# Sixteen-kilodalton precision is not needed here*Title correction: the heading above is a slip, and the document's title follows.*

# Designing a nanobody against the replication protein A 14 kDa subunit

The target is the replication protein A 14 kDa subunit from Odonata.

Target sequence: MEPSFRINGSLLPRYGGQRVIVLGKVSNRDPNGMGFEMISSDNTSVSVKLGEPLQEILDGIVEVHGVGMGRNVMKCDNFLAFPPEFTHNFDMAAYNEAVILINTEKTYWRPE

Starting nanobody, numbered sequentially along its chain: EVQLVESGGGLVQAGGSLRLSCVASGITSRLLMMAWYRQPPGNERDWVATIIARKITYADSVKGRFTVSRDNAKNTLYLQMNSLEPEDTATYYCWDLLRHIWGQGTLVTVSS

The two are predicted to dock like this:
Amino acid sequence: MEPSFRINGSLLPRYGGQRVIVLGKVSNRDPNGMGFEMISSDNTSVSVKLGEPLQEILDGIVEVHGVGMGRNVMKCDNFLAFPPEFTHNFDMAAYNEAVILINTEKTYWRPE
Amino acid sequence: EVQLVESGGGLVQAGGSLRLSCVASGITSRLLMMAWYRQPPGNERDWVATIIARKITYADSVKGRFTVSRDNAKNTLYLQMNSLEPEDTATYYCWDLLRHIWGQGTLVTVSS
């Protein structure tokens, strides 16, 4: 198994070259389809770079899996969009608390 | 492999109670972010409740009647359902938010 660090936007600069998972709400899409911006769980903006142009309109809450590129930038290898019925009631602040716990309490949760 | 298995469903009279269990297998870490959904016959899945870290939220239709709890030592999520009504009839699913997996579902039928 290849581990990925589940983090928020403020932690992302520390993870250059490492595999990360960042969840956010899409805030902007690049005109050429090669990237988008999202607001992560701690209200930090994250710039997501894609290897291929987007084939669909991206909106709502997404979970991005990829590699940190330094600063607030990550390369996306894959993303998962949350179902619309779930996103309405999603507590982003609670999610951020869980991310903090994962990153400060090493036995609380691990990727398998 | 990681799997979620729901159990505890069955036939119950209106006003009765049932306790559903969702057991996670193939994991060594806590159930940090989980949800319950239900799918009434012939309808789409409806959100029931979410537990993220220490926060629990409920759909308005079940508040005061349903209670979520979690036993991390047993890797088990519970849904206590009281004061059941025929409109609660559905297949109930648990969802692991972090792992993006669903259980197989357990059928609850509430007769009048």

Every structure and binding outcome here is computed, not measured.

## 1. What do R30->N and L32->N do to the starting design?

The mutant ranks worse, so the starting design remains the current lead. In CDR1, R30 rests against target Y108, while L32 touches target A98, I102, Y108 and W109. With the asparagines, the binder cannot be placed reliably. A polar amide probably suits leucine's hydrophobic surroundings poorly, though either substitution could be responsible.

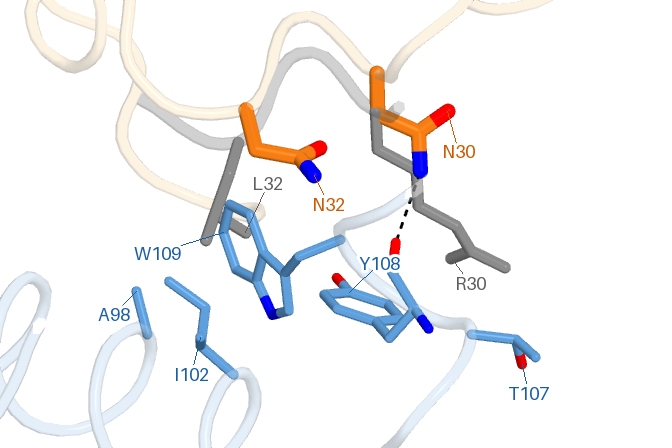
R30->N and L32->N near target A98, I102, Y108 and W109, with old side chains gray, new ones orange and target residues blue. Dashes in these pictures mark polar contacts in a single prediction; some don't hold up in repeat predictions, and the text doesn't count them.

## 2. How do R30->M and I52->Q fare?

Predicted binding is improved, and both substitutions enter the current lead. M30 keeps the contact with target Y108. In CDR2, I52 lay against target A94, whereas Q52 hydrogen-bonds to the backbone of target N89 and D91. The pose shifts: binder L98 gains target Y95, while binder L32 and A53 lose target W109 and A98, respectively. The hydrogen bonds may help, but this mutant cannot separate the substitutions.

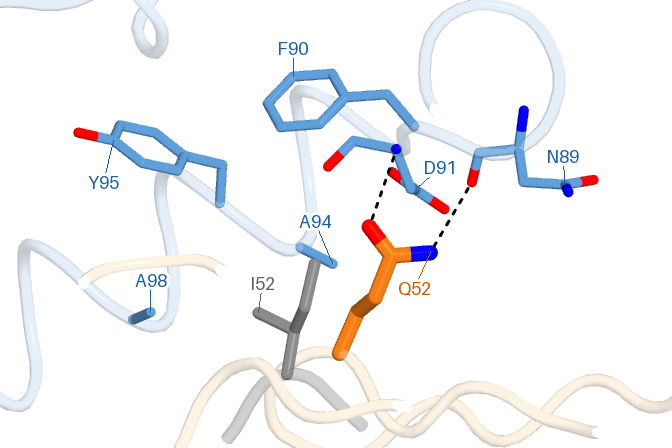
I52->Q near target N89, D91 and A94.

## 3. What happens with Q52->I alone?

This reversion is inferior by the score, and the current lead keeps Q52. Isoleucine returns to target A94 but cannot make the amide's hydrogen bonds. Binder A53 and K55 pick up target A98 and A94, while binder L98 loses target Y95. In this background, the polar contacts seem worth more than the recovered packing.

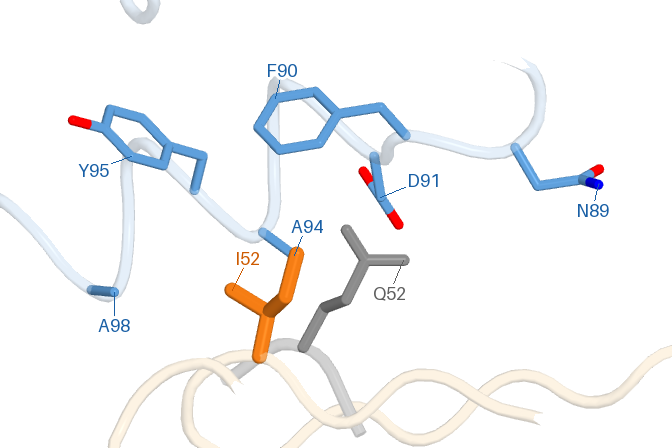
Q52->I near target N89, D91 and A94.

## 4. What is the effect of L32->V with L98->V?

The pair is predicted to impair binding severely and is dropped. Binder L32 touches the target helix at A98 and I102. In CDR3, L98 contacts target R6, Y95 and W109, with a backbone hydrogen bond to R6. The mutant has no trustworthy pose. Valine is hydrophobic but shorter than leucine, so reach may matter at one or both sites.

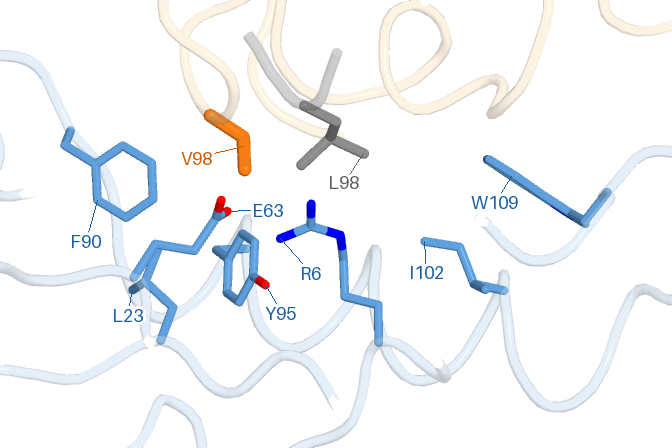
L98->V near target R6, Y95 and W109.

## 5. Where do L32->E and M33->T leave the design?

It ranks far worse, and neither substitution is kept. These CDR1 neighbors cover a hydrophobic helix face, L32 at target A98 and I102, and M33 at target Y95 and A98. No reliable complex emerges for the mutant. Burying glutamate's charge would be costly, and threonine lacks methionine's length; either could explain the drop.

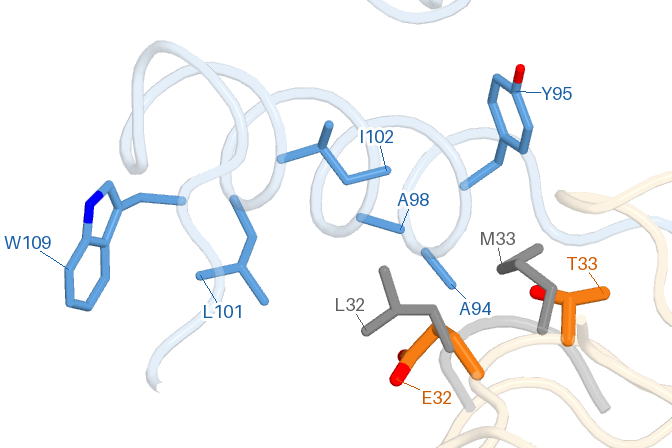
L32->E and M33->T near target Y95, A98 and I102.

## 6. What does A53->L change?

The mutant is superior by the score and becomes the current lead. In CDR2, A53 touches target A94 and E97. Leucine keeps both and extends to target A98, while binder L97 gains target Y95. This lone substitution earns the credit, probably because the larger nonpolar side chain covers more of the helix.

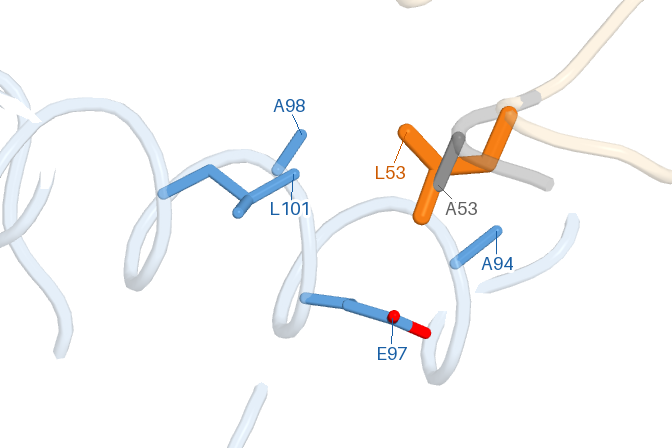
A53->L near target A94, E97 and A98.

## 7. How does M30->S with L98->Q compare?

Predicted binding is greatly reduced, and the current lead stands. Binder M30 only grazes target Y108, while binder L98 lies against target R6 and Y95 and hydrogen-bonds to R6 through its backbone. The mutant's placement is too uncertain to read contacts from. Both substitutions remove hydrophobic surface, but their effects cannot be separated.

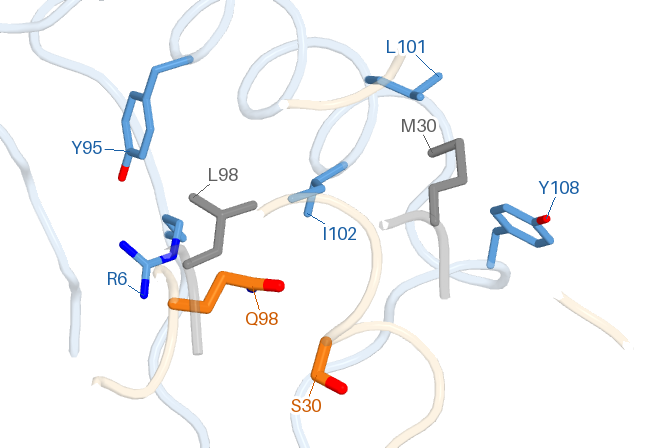
M30->S and L98->Q near target R6, Y95 and Y108.

## 8. What comes of M33->K and R54->H?

The mutant ranks worse and is set aside. Binder M33 nestles against target A94, Y95 and A98, and R54 in CDR2 forms a salt bridge with target E97. The binder now adopts a different pose in which neither new residue holds a consistent contact. Lysine brings charge to a nonpolar patch and histidine is shorter and mostly neutral, so both are plausible causes.

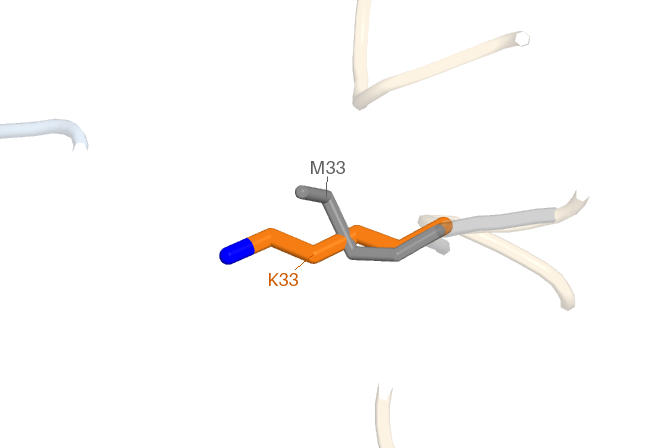
M33->K, with the previous binder overlaid on the mutant's pose and no target residue near enough to draw.

## 9. Does T28->S make a difference?

Predicted binding is essentially unchanged, and the current lead keeps T28. Either side chain at this CDR1 position merely brushes target Y108. Binder M30 settles against that tyrosine, while binder L97 loses target Y95. Threonine's methyl group appears to matter little at this edge.

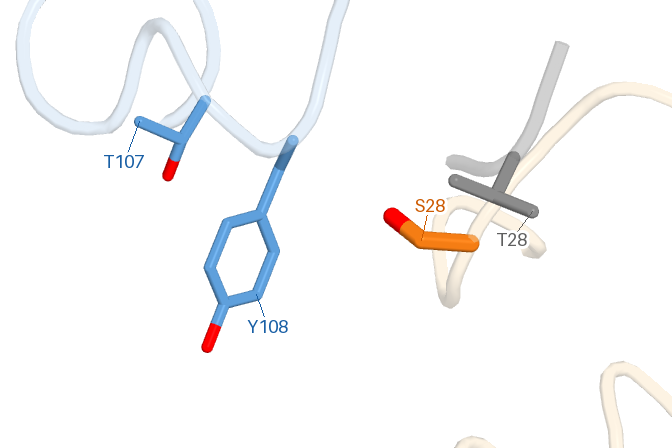
T28->S near target T107 and Y108.

## 10. What happens when Q52->I is paired with L98->Q?

Together they are predicted to improve binding, giving a new current lead. I52 trades the hydrogen bonds to target N89 and D91 for packing against target F90, A94 and Y95. Q98 keeps the backbone hydrogen bond to target R6, but its packing moves from target R6 and Y95 to I102. Binder L32 switches from target A98 to L101, and framework W47 gains target F86. At target A94, binder K55 arrives as binder M33 and L53 leave.

Each substitution appeared earlier in a mutant that ranked worse, so context evidently matters. With L53 present, they may let the binder settle differently on the helix, but neither can be credited alone.

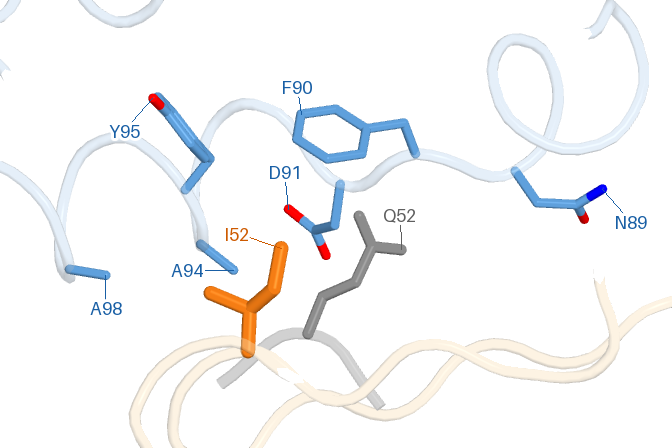
Q52->I near target F90, D91, A94 and Y95.

## 11. What follows from I52->P and L53->D?

The result is far inferior by the score and is discarded. Binder I52 contacts target F90, A94 and Y95, and binder L53 contacts target E97, A98 and W109. The mutant finds no dependable pose. Proline may distort CDR2, while aspartate would put a negative charge near target E97.

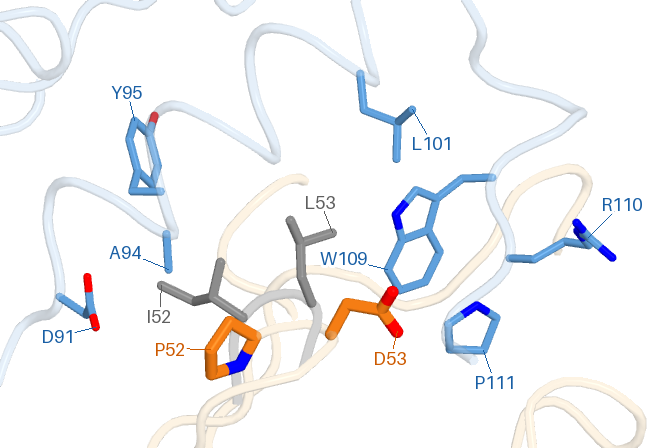
I52->P and L53->D, overlaid on the earlier design's pose, near target A94, Y95 and W109.

## 12. How do L53->M and R54->W perform?

They rank far worse, leaving the current lead in place. Binder L53 sits against target E97, A98 and W109, and binder R54 now lies along target P111 and E112. The mutant cannot be positioned with confidence. Methionine is a fairly conservative swap, so the bulky, uncharged tryptophan may be the greater disturbance, but leucine's branched shape could also matter.

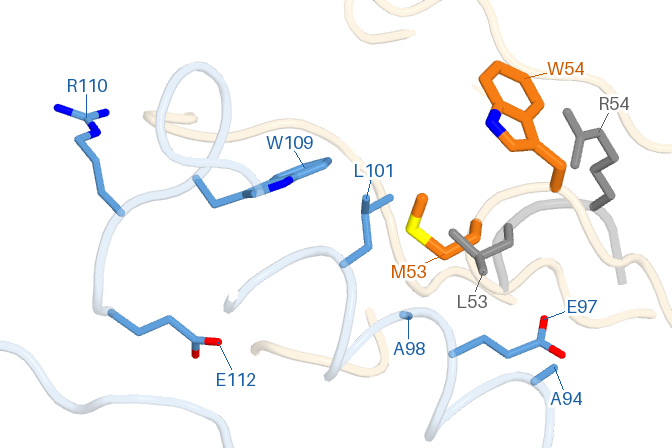
L53->M and R54->W near target E97, A98, W109 and E112.

## 13. What does L53->N do by itself?

It sharply reduces predicted binding, so L53 stays. Leucine's packing against target E97, A98 and W109 gives way to faint contact with target E97 and L101. Binder L32 gains target A98, but H100 in CDR3 loses its packing against target E63. Asparagine is close to leucine in size, which suggests that this site needs nonpolar surface as well as bulk.

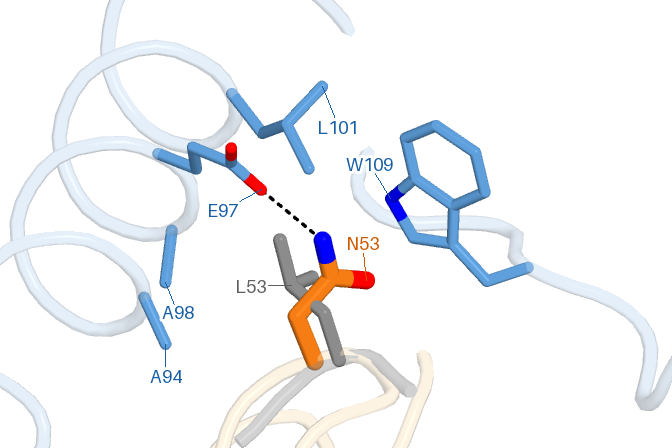
L53->N near target E97, A98, L101 and W109.

## 14. What is the outcome of L32->I with L97->G?

This mutant is predicted to impair binding heavily and is not kept. Binder I32 retains target I102 but exchanges target L101 and W109 for A98. In CDR3, L97 contacts target F86 and Y95 and makes a backbone hydrogen bond to target R6; glycine only skims target R6 and E63. The pose shifts, moving binder M33 from target A98 to F90. Losing leucine against the aromatic rings is a likely cost, though I32 may contribute.

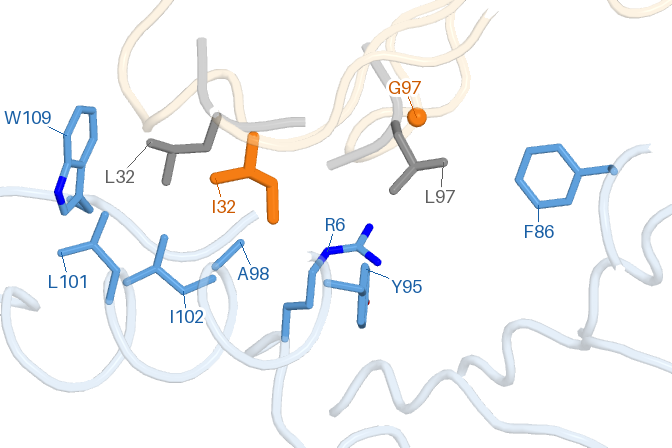
L32->I and L97->G near target R6, F86, Y95 and I102.

## 15. How does the design respond to A59->W and L97->V?

It ranks far worse, and the current lead is retained. In CDR2, position 59 hardly reaches target E85 as either alanine or tryptophan. Binder V97 loses target F86 and Y95 and the hydrogen bond to target R6, although binder S29 gains target W109. As with glycine, a side chain too short for the aromatic rings is the likelier explanation, but tryptophan is not tested alone.

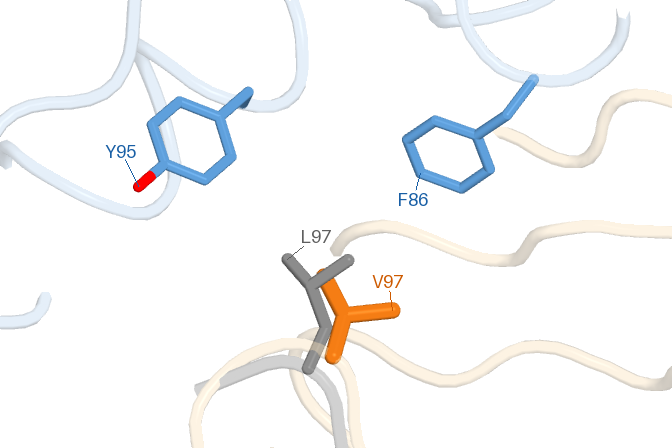
L97->V near target F86 and Y95.

## 16. What results from R54->Y and K55->S?

Predicted binding is much reduced, and both substitutions are dropped. Binder Y54 leaves target P111 and E112 and only brushes target W109. In CDR2, K55 lay against target D91 and A94; serine instead hydrogen-bonds to D91. Binder H100 also loses its packing against target E63. The new hydrogen bond apparently cannot offset removing long, positive side chains beside acidic target residues.

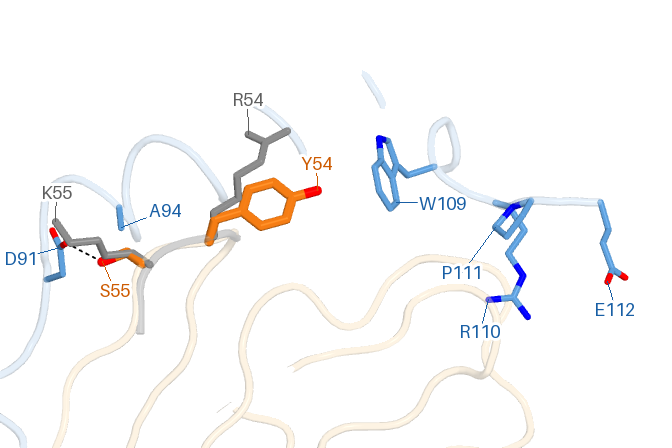
R54->Y and K55->S near target D91, A94, P111 and E112.

## Which design is best, and what does this target want?

The best is mutant 10, which carries R30->M, A53->L and L98->Q, with position 52 back to isoleucine. It ranks far better than the starting design, and its predicted interface is moderately confident.

Final sequence: EVQLVESGGGLVQAGGSLRLSCVASGITSMLLMMAWYRQPPGNERDWVATIILRKITYADSVKGRFTVSRDNAKNTLYLQMNSLEPEDTATYYCWDLQRHIWGQGTLVTVSS

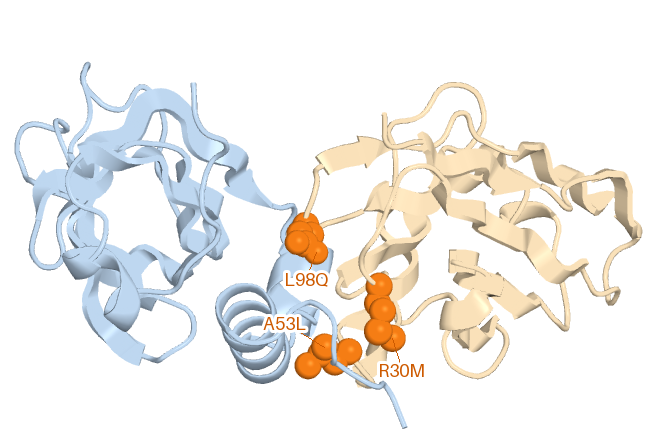
The whole final complex, with the target pale blue, the binder pale orange and side chains that differ from the start as orange spheres.

The predictions favor hydrophobic coverage of the target helix from A94 to I102 and nearby F86, F90 and W109. Binder L32, M33, I52, L53 and L97 supply it, supported by framework W47. Leucine at 53 has the clearest evidence, beating both alanine and asparagine in single substitutions. The choices at 52 and 98 depend on context, with I52 and Q98 favored as a pair.

Around this core, the predictions favor keeping long, positive binder R54 and K55 near target E112 and D91. Hydrogen bonds complete the modelled interface: from the backbone of binder L97 and Q98 to target R6, from binder H100 to target E63, and from binder T57 to the backbone of target N89.

The predictions argue against polar or charged residues at binder 32, 33 and 53, shorter side chains at 32 and 97, and aromatic replacements for R54. Apart from asparagine at 53, these cautions come from paired substitutions, so they apply less certainly to any single position.